The target is a DUF2922 domain-containing protein from Lactobacillaceae.

Target sequence: MAKKVLKLVFKNAKEKSKMITIADPKEGLSKEVVQESMTKIAATKAFTKDEVVLYDSVDSAKYYTTQADEIFDNEAE

Starting antibody Fv, with its heavy chain (HC) and light chain (LC) each numbered sequentially: VH: QVQLQESGPGLVKPSETLSLTCTVSGSSLDIYFWHWVRQPPGKGLEGLGVILFGPLTYYNSALMSRVTISKDNSKSQVSLKMSSLTAADTAVYYCARQPIPYGIDVWGQGTTVTVSS VL: DIQMTQSPSSLSASLGDRVTISCSASQGIDGDLNWYQQKPDGTVKLLIYYADDLESGVPSRFSGSGSGTDYTLTISSLQPEDIATYYCQQEYIIPYTFGGGTKLEIK

Structure prediction before any mutation:
């Protein structure tokens, strides 16, 4: 069975990626709403760790799906 | 400073719908995650769900068919609705604010809800 | 969902004791672990975020450590006001989940 997560990806002030990960996300999220919301978060510059702004700019929002298709399983007895 | 105050009925009957309101002062509702968390008598904290921004809400998988969380920016309110109540839903209900990602930094005082005939 | 297991479920200790509370996650959570204190009157406060960072205003006798799946909260010298129930919470993936709690009493 496929597992799906939503990853909201930002760049911090040092150009490293920071992610918010959501399990079993709702489908049908509009690009415009997600992008607008992430832009508001980044625009605040309010969230820092060790003097680095954690959410400095918006990078992407992605659904990430993992699927395992079994060929055989010796323990399935 | 930032204050969260839960309000709603203290006593509700089984099969009815619970409606709770969290009134937020001293904080914008934007850019924060807003949680509802409950604690049955003598038990631990159980997250009910979270609203991130309008269409993006996530619920405890055991409760997702019965729970709705919404927010109204113009009234500075976060709301919880829970249908089909049973005695097992008796608990203290908290609203809580989370700056992302940072831990829940502000908790309401909690409101007690008793589900009884 | 990620299961969070706390041990012990309750603990009795003397004033001045070093107290350690454990929290274990069902999968690696990369240090995204918070600790909360719930006083007997029901008020809840954030103590530690990101496994080992103290929230502003929290006494330095509180510390956190751990990585991967295993995390600890330590109180270096127990004080009377530390009577509370302590909860861990993972912040690695939504839905964020809490441990079952550890009730701390003074004997």
């Amino acid at each position: 069975m496929a597992k799906k997560v939503l990853k909201l990806v930002f760049k911090n002030a040092k150009e490293k990626s920071k992610m918010i990960t959501i399990a079993d996300p709702k489908e049908g999220l509009s690009k415009e709403v997600v992008q607008e919301s992430m832009t508001k978060i980044a625009a605040t510059k309010a969230f820092t760790k060790d003097e680095v702004v954690l959410y400095d700019s918006v990078d992407s929002a992605k659904y990430y799906t993992t699927q395992a298709d079994e060929i055989f399983d010796n323990e399935a007895e | 400073q930032v204050q969260l105050q839960e309000s709603g009925p203290g006593l509700v009957k089984p099969s009815e719908t619970l409606s709770l309101t969290c009134t937020v002062s001293g904080s914008s509702l934007d850019i924060y995650f807003w949680h509802w968390v409950r604690q049955p008598p003598g038990k631990g904290l159980e997250g009910l769900g979270v609203i991130l921004f309008g269409p993006l809400t996530y619920y405890n998988s055991a409760l997702m068919s019965r729970v709705t969380i919404s927010k109204d920016n113009s009234k500075s309110q976060v709301s919880l609705k829970m249908s089909s109540l049973t005695a097992a839903d008796t608990a203290v209900y908290y609203c809580a604010r989370q700056p992302i990602p940072y831990g829940i930094d502000v908790w309401g005082q909690g409101t007690t809800v008793t589900v009884s005939s | 969902d990620i299961q969070m297991t706390q041990s012990p479920s309750s603990l009795s200790a003397s004033l001045g004791d070093r107290v350690t509370i454990s929290c274990s996650a069902s999968q690696g959570i990369d240090g995204d672990l918070n600790w909360y204190q719930q006083k007997p009157d029901g008020t809840v406060k954030l103590l530690i975020y990101y496994a080992d960072d103290l929230e502003s205003g929290v006494p330095s006798r509180f510390s956190g450590s751990g990585s991967g799946t295993d995390y600890t909260l330590t109180i270096s010298s127990l004080q009377p006001e530390d009577i509370a129930t302590y909860y861990c919470q993972q912040e690695y993936i939504i839905p964020y989940t809490f441990g079952g709690g550890t009730k701390l009493e003074i004997k």

Every structure and binding outcome here comes from prediction, and none has been measured.

## Variant 1: HC 100 and 101

In CDR-H3, HC I100 packs against target I20 and I41, and HC P101 against target Y55. What does HC I100→P + HC P101→Q do?

Prediction: The variant far outperforms the start in silico and becomes the working design. HC P100 rests on target F47 and Y55, with a backbone hydrogen bond to Y55. HC Q101 packs on target I20 and hydrogen-bonds to K18, Y55 and the M19 backbone. These polar links probably help, though neither change can be credited alone.

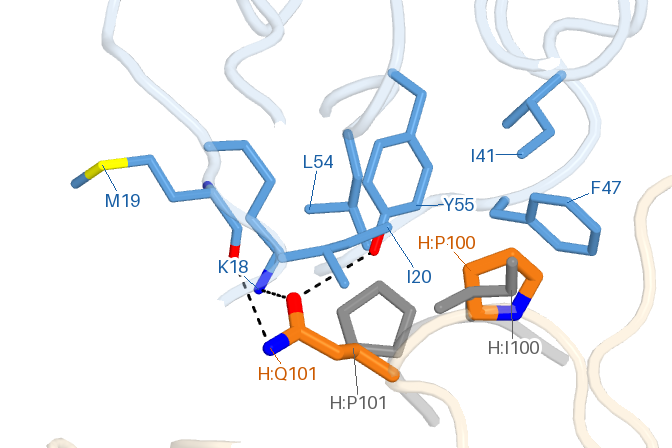
HC I100→P + HC P101→Q, with old side chains in gray, new ones in orange and target residues, including K18, I20, F47 and Y55, in blue. Dashes in these pictures mark polar contacts in a single prediction; only those that persist from model to model count as bonds in the text.

## Variant 2: LC 95

LC P95, in CDR-L3, only grazes target A23. How does LC P95→I fare?

Prediction: The modelled interaction gets weaker. LC I95 finds no stable contact, and HC Q101 loses its bond to target M19. Proline may matter here by shaping the loop.

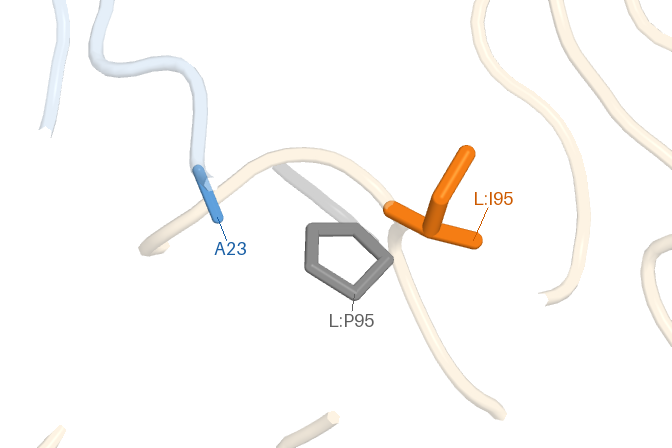
LC P95→I beside target A23.

## Variant 3: LC 93 and 95

LC I93 lies against target T21 and A23, with LC P95 just brushing A23. What follows from LC I93→Y + LC P95→Y?

Prediction: This pair underperforms badly in silico, and the complex cannot be modelled with confidence. Two large rings may crowd the target strand or distort the loop, but their effects cannot be separated.

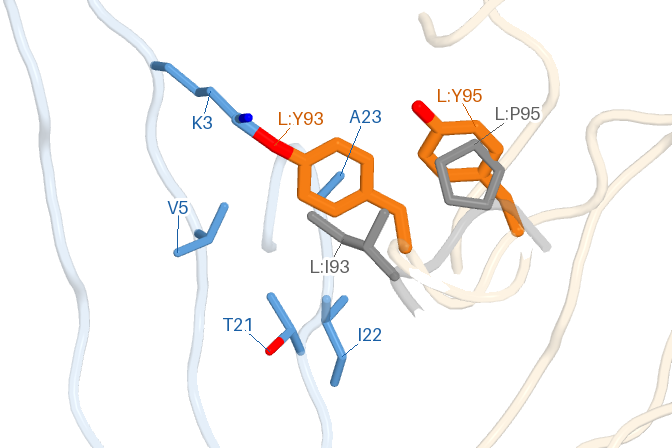
LC I93→Y + LC P95→Y near target T21, I22 and A23.

## Variant 4: HC 100

HC P100 sits on target F47 and Y55 and bonds to Y55 through its backbone. What is the effect of HC P100→D?

Prediction: The modelled interaction gets much weaker, and no reliable binding arrangement emerges. A carboxylate is probably costly to bury against these aromatic rings, and the loop also gives up proline's rigidity.

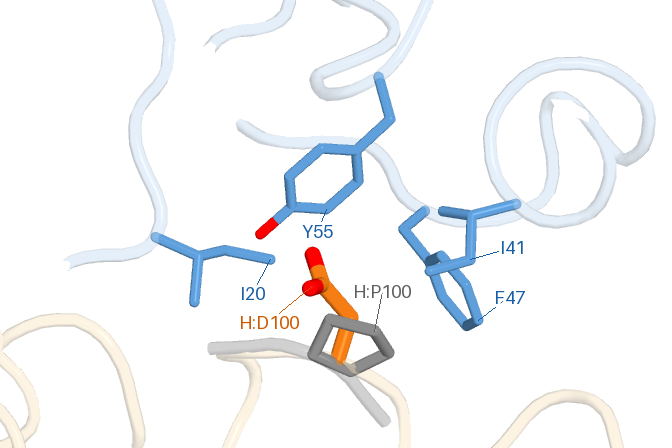
HC P100→D laid onto the earlier design's pose, with target I20, I41, F47 and Y55.

## Variant 5: LC 93

LC I93 contacts target T21 and A23. How does LC I93→A compare?

Prediction: It underperforms the working design in silico. LC A93 reaches only target T21, and the bond from HC Q101 to target M19 disappears. A single methyl group seems too small to cover this stretch of strand.

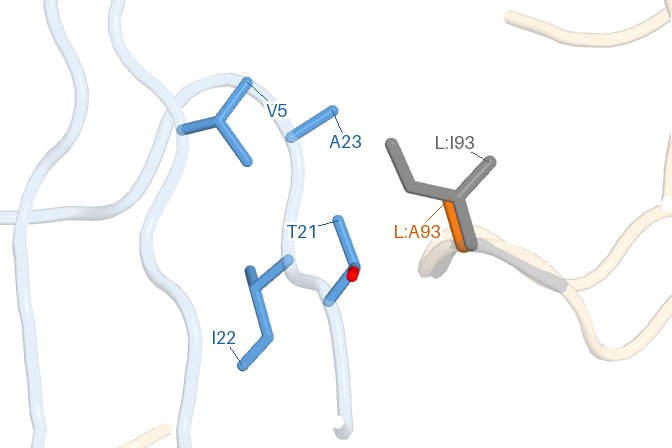
LC I93→A with target T21, I22 and A23.

## Variant 6: HC 56 and LC 53

HC L56, in CDR-H2, packs against target L6 and L29. LC D53, in CDR-L2, forms a salt bridge with target K49 while lying near the like-charged D50. What happens with HC L56→Q + LC D53→N?

Prediction: A much weaker modelled interaction results. HC Q56 keeps only target L29, LC N53 hardly reaches K49, and HC P55 leaves V33. New packing on target I20 and I22 does not compensate. Either a polar group among leucines or the lost salt bridge could be responsible.

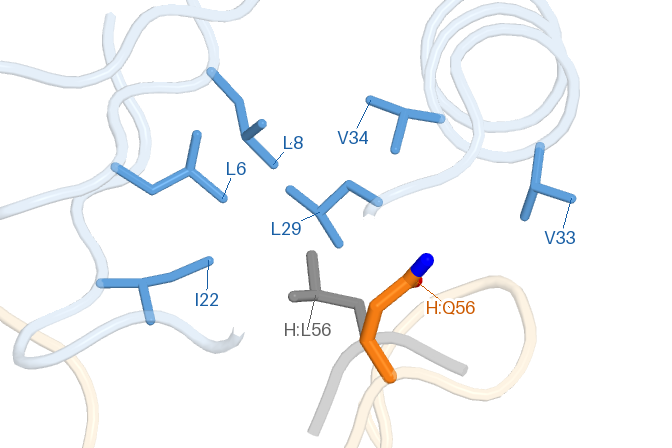
HC L56→Q with target L6, L8, L29 and V33.

## Variant 7: HC 53

HC F53, in CDR-H2, touches target L8, S37 and I41. Where does HC F53→H leave the design?

Prediction: In silico, it underperforms by a wide margin. HC H53 meets target S37 and K40 but neither L8 nor I41. Also lost are the contacts of HC I31 with target I41 and HC L52 with target I22, and the HC P100 backbone bond. A polar ring probably suits this largely hydrophobic spot poorly.

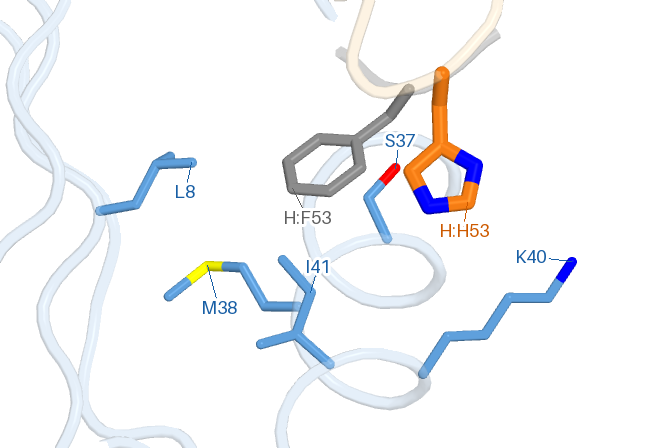
HC F53→H with target L8, S37, K40 and I41.

## Variant 8: LC 93

LC I93 rests on target T21 and A23. What comes of LC I93→L?

Prediction: The modelled interaction weakens. LC L93 keeps both contacts and adds target I22, while HC Y102 loses L54. The local contacts do not explain the decline. Isoleucine's branching at the beta carbon may better support an extended backbone.

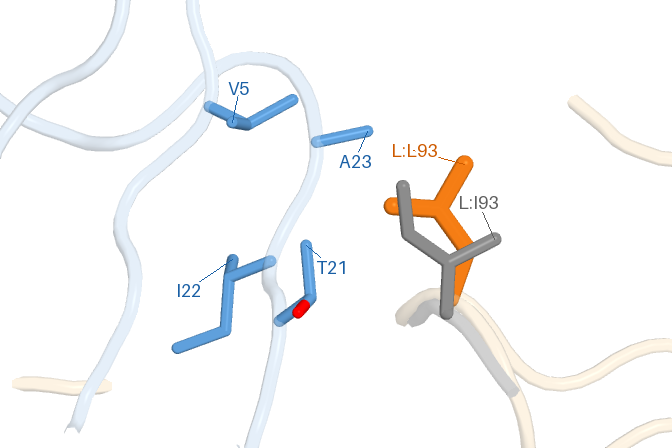
LC I93→L with target T21, I22 and A23.

## Variant 9: LC 92

LC Y92, in CDR-L3, makes only glancing contact with target T21. What does LC Y92→L do?

Prediction: The two perform about equally in silico, so the working design stays. LC L92 is just as marginal to target T21, suggesting that the ring contributes little.

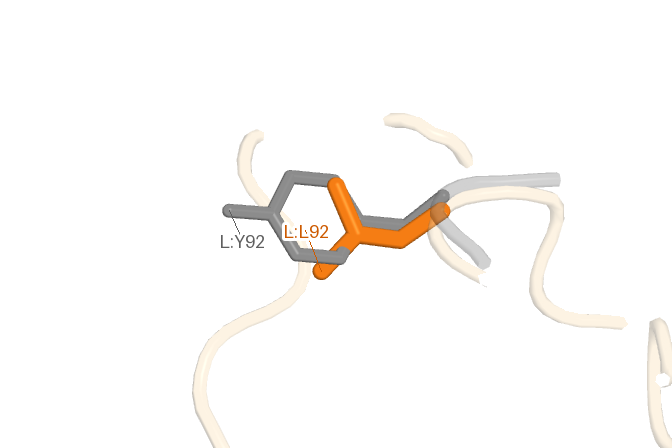
LC Y92→L, with no target residue close enough to be drawn.

## Variant 10: HC 53

HC F53 packs against target L8, S37 and I41. How does HC F53→P fare?

Prediction: The modelled interaction gets stronger, and this becomes the working design. HC P53 packs on target K40 and I41, and the backbones of HC P53 and HC L56 both hydrogen-bond to target S37. HC P55 gains target E36, and HC L56 gains L8.

The HC I31, HC L52 and HC P100 contacts lost with histidine go here too, so those losses alone cannot explain that result. Compact, nonpolar proline may let the loop settle against the target helix.

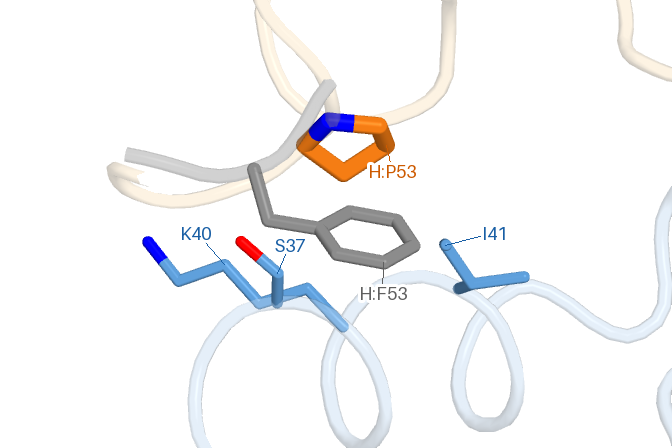
HC F53→P with target S37, K40 and I41, the old binder laid onto the new pose.

## Variant 11: HC 32

HC Y32, in CDR-H1, leans on target F47. What is the effect of HC Y32→I?

Prediction: The modelled interaction is essentially unchanged, and the change is not kept. HC I32 scarcely reaches target F47, so this particular contact appears dispensable.

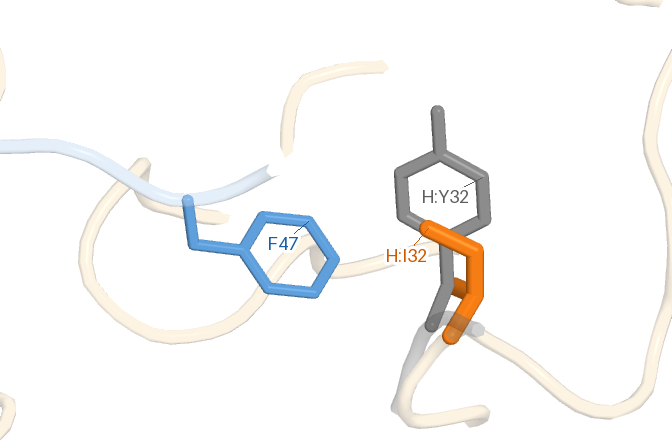
HC Y32→I beside target F47.

## Variant 12: LC 93

LC I93 still touches target T21 and A23. How does LC I93→V compare?

Prediction: It runs about level in silico, and isoleucine stays. LC V93 holds both contacts. Valine shares isoleucine's beta branch, which alanine and leucine lack, so that shape may be what counts.

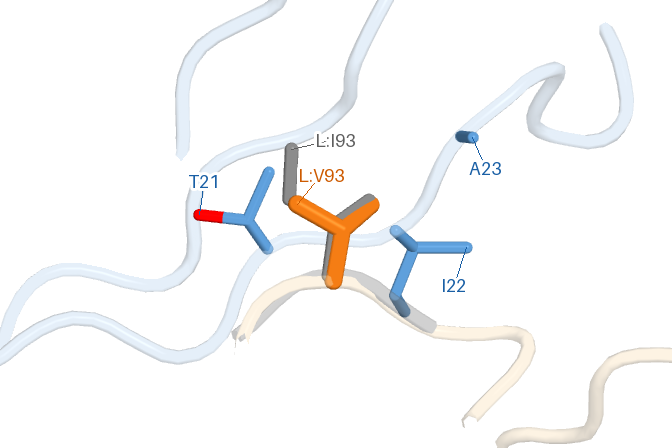
LC I93→V with target T21, I22 and A23.

## Variant 13: LC 92

LC Y92 skims target T21. What follows from LC Y92→N?

Prediction: There is no clear shift in the modelled interaction, and tyrosine remains. LC N92 also just skims target T21. Aromatic, aliphatic and polar side chains all serve here, probably because the position is peripheral.

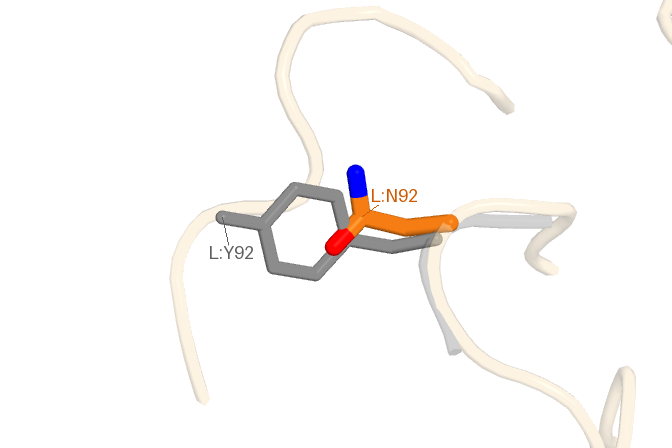
LC Y92→N, with no target residue near enough to show.

## Variant 14: LC 94

LC I94 forms backbone-to-backbone hydrogen bonds with target T21 and A23 and packs on I22. What happens with LC I94→E?

Prediction: The variant underperforms in silico. LC E94 keeps the backbone bonds and packs on target T21 and I22, and the HC even adds contacts with target D24, V33 and I41. The contacts alone do not account for the loss, but placing a charge against hydrophobic I22 is a plausible cost.

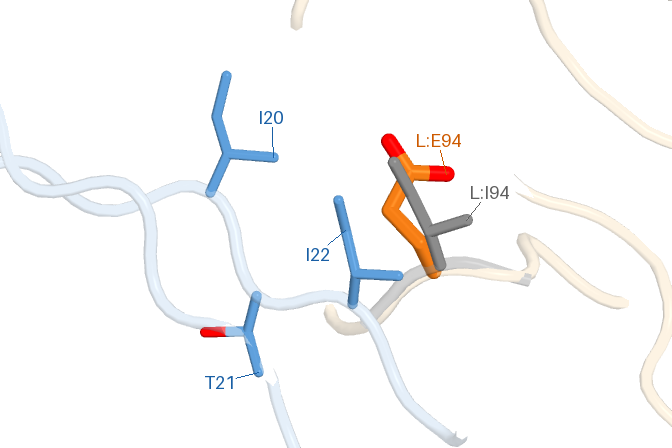
LC I94→E with target I20, T21 and I22.

## Variant 15: HC 56

HC L56 packs on target L8, L29 and S37, with a backbone hydrogen bond to S37. What does HC L56→G do?

Prediction: The modelled interaction gets far weaker, with no trustworthy placement of the antibody. Glycine probably leaves a hydrophobic hollow unfilled and loosens the loop. The earlier pair containing HC L56→Q is also consistent with a need for nonpolar bulk.

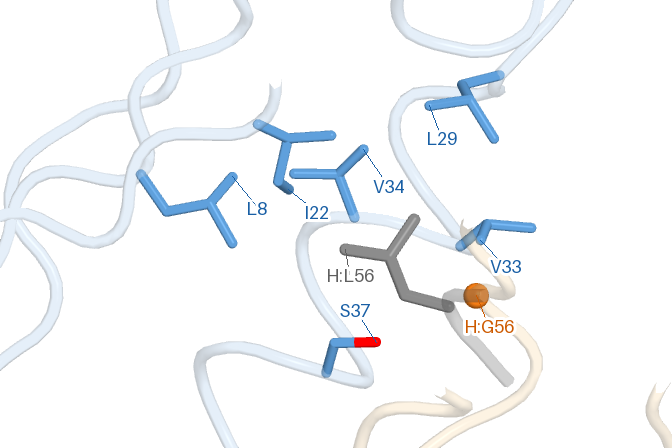
HC L56→G with target L8, L29, V33, V34 and S37.

## Variant 16: HC 58

HC Y58, in CDR-H2, rests against target I22. What comes of HC Y58→F?

Prediction: Phenylalanine outperforms tyrosine in silico and joins the working design. HC F58 packs on target L6 as well as I22. HC L52 gains target I41, and HC L56 exchanges L8 for V33 and V34. Without its hydroxyl, the ring probably fits more easily among nonpolar side chains.

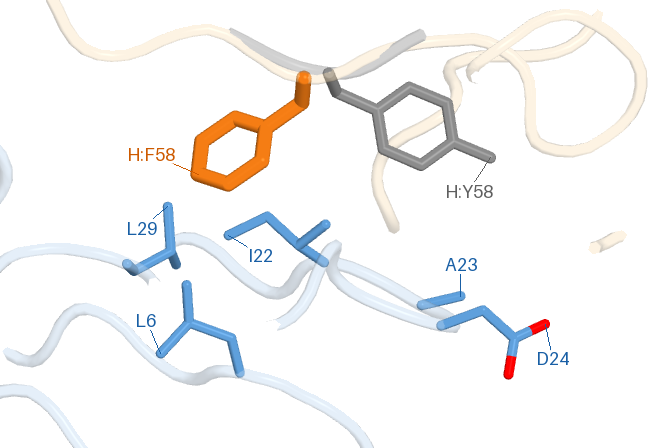
HC Y58→F with target L6, I22 and L29.

## Variant 17: HC 31 and 32

HC I31 touches target T44 and F47, and HC Y32 also touches F47. How does HC I31→D + HC Y32→F fare?

Prediction: The modelled interaction weakens. HC F32 stays on target F47, but HC D31 retains only T44. HC Y102 loses target F47 and a hydrogen bond to the T48 backbone, and HC L52 loses I41. Since HC 32 tolerated isoleucine, the aspartate is the likelier cause, though it is not tested alone.

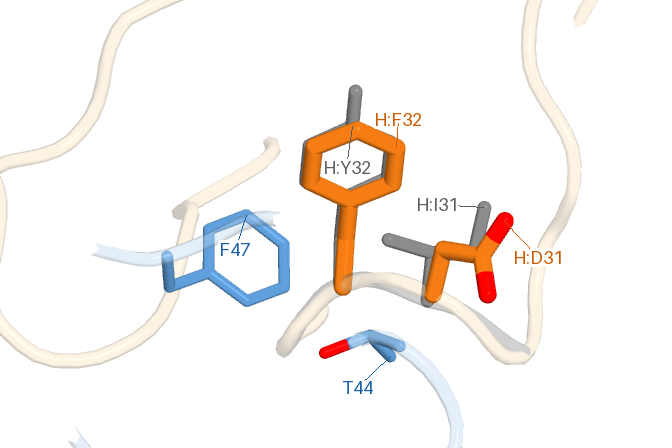
HC I31→D + HC Y32→F with target T44 and F47.

## Variant 18: LC 93

LC I93 packs on target T21 and A23. What does LC I93→V do now that HC F58 is in place?

Prediction: It again roughly matches the working design in silico and is not adopted. LC V93 adds target I22, and HC P53 touches K40, with no evident benefit. The two beta-branched residues appear interchangeable.

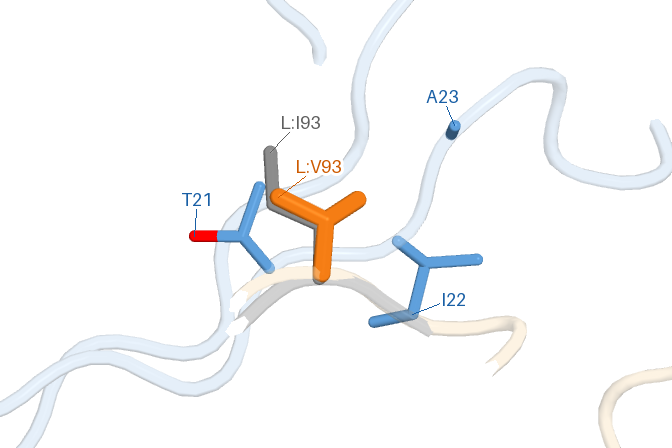
LC I93→V with target T21, I22 and A23.

## What the target wants

The best design overall is variant 16, carrying HC F53→P + HC Y58→F + HC I100→P + HC P101→Q. It far outperforms the start in silico, with a confidently modelled interface.

Final sequence: VH: QVQLQESGPGLVKPSETLSLTCTVSGSSLDIYFWHWVRQPPGKGLEGLGVILPGPLTFYNSALMSRVTISKDNSKSQVSLKMSSLTAADTAVYYCARQPPQYGIDVWGQGTTVTVSS VL: DIQMTQSPSSLSASLGDRVTISCSASQGIDGDLNWYQQKPDGTVKLLIYYADDLESGVPSRFSGSGSGTDYTLTISSLQPEDIATYYCQQEYIIPYTFGGGTKLEIK

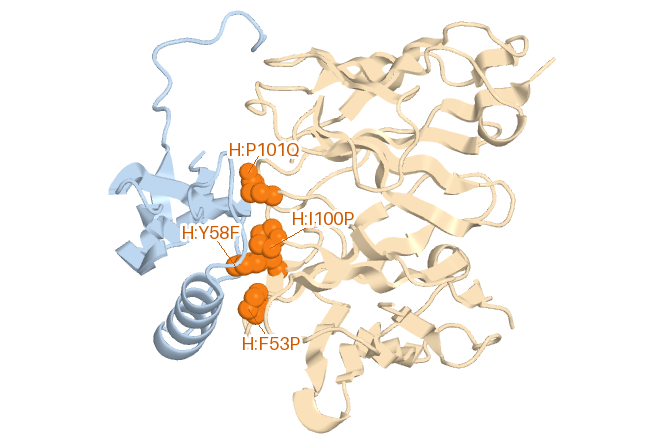
The whole final complex, with the target in pale blue, the binder in pale orange and side chains that differ from the start as orange spheres.

In CDR-H2, the predictions favor nonpolar side chains: proline at HC 53 against target I41, leucine at HC 56 against V33 and V34, and phenylalanine at HC 58 against L6 and I22. The loop's backbone hydrogen-bonds to target S37.

In CDR-H3, they favor proline at HC 100, on target F47 and Y55, paired with glutamine at HC 101, which bonds to K18. Nearby, HC I31 and HC Y102 help cover target F47.

Along target T21 to A23, the preference is for isoleucine or valine at LC 93, a hydrophobic residue at the backbone-bonded LC 94, and proline at LC 95. Salt bridges from HC D30 to target K40 and LC D53 to target K49 persist, though neither is tested alone. LC 92 and HC 32 tolerate the single changes tried.

The predictions argue against acidic residues at HC 100, LC 94 and probably HC 31, histidine at HC 53, glycine at HC 56, and paired tyrosines at LC 93 and 95.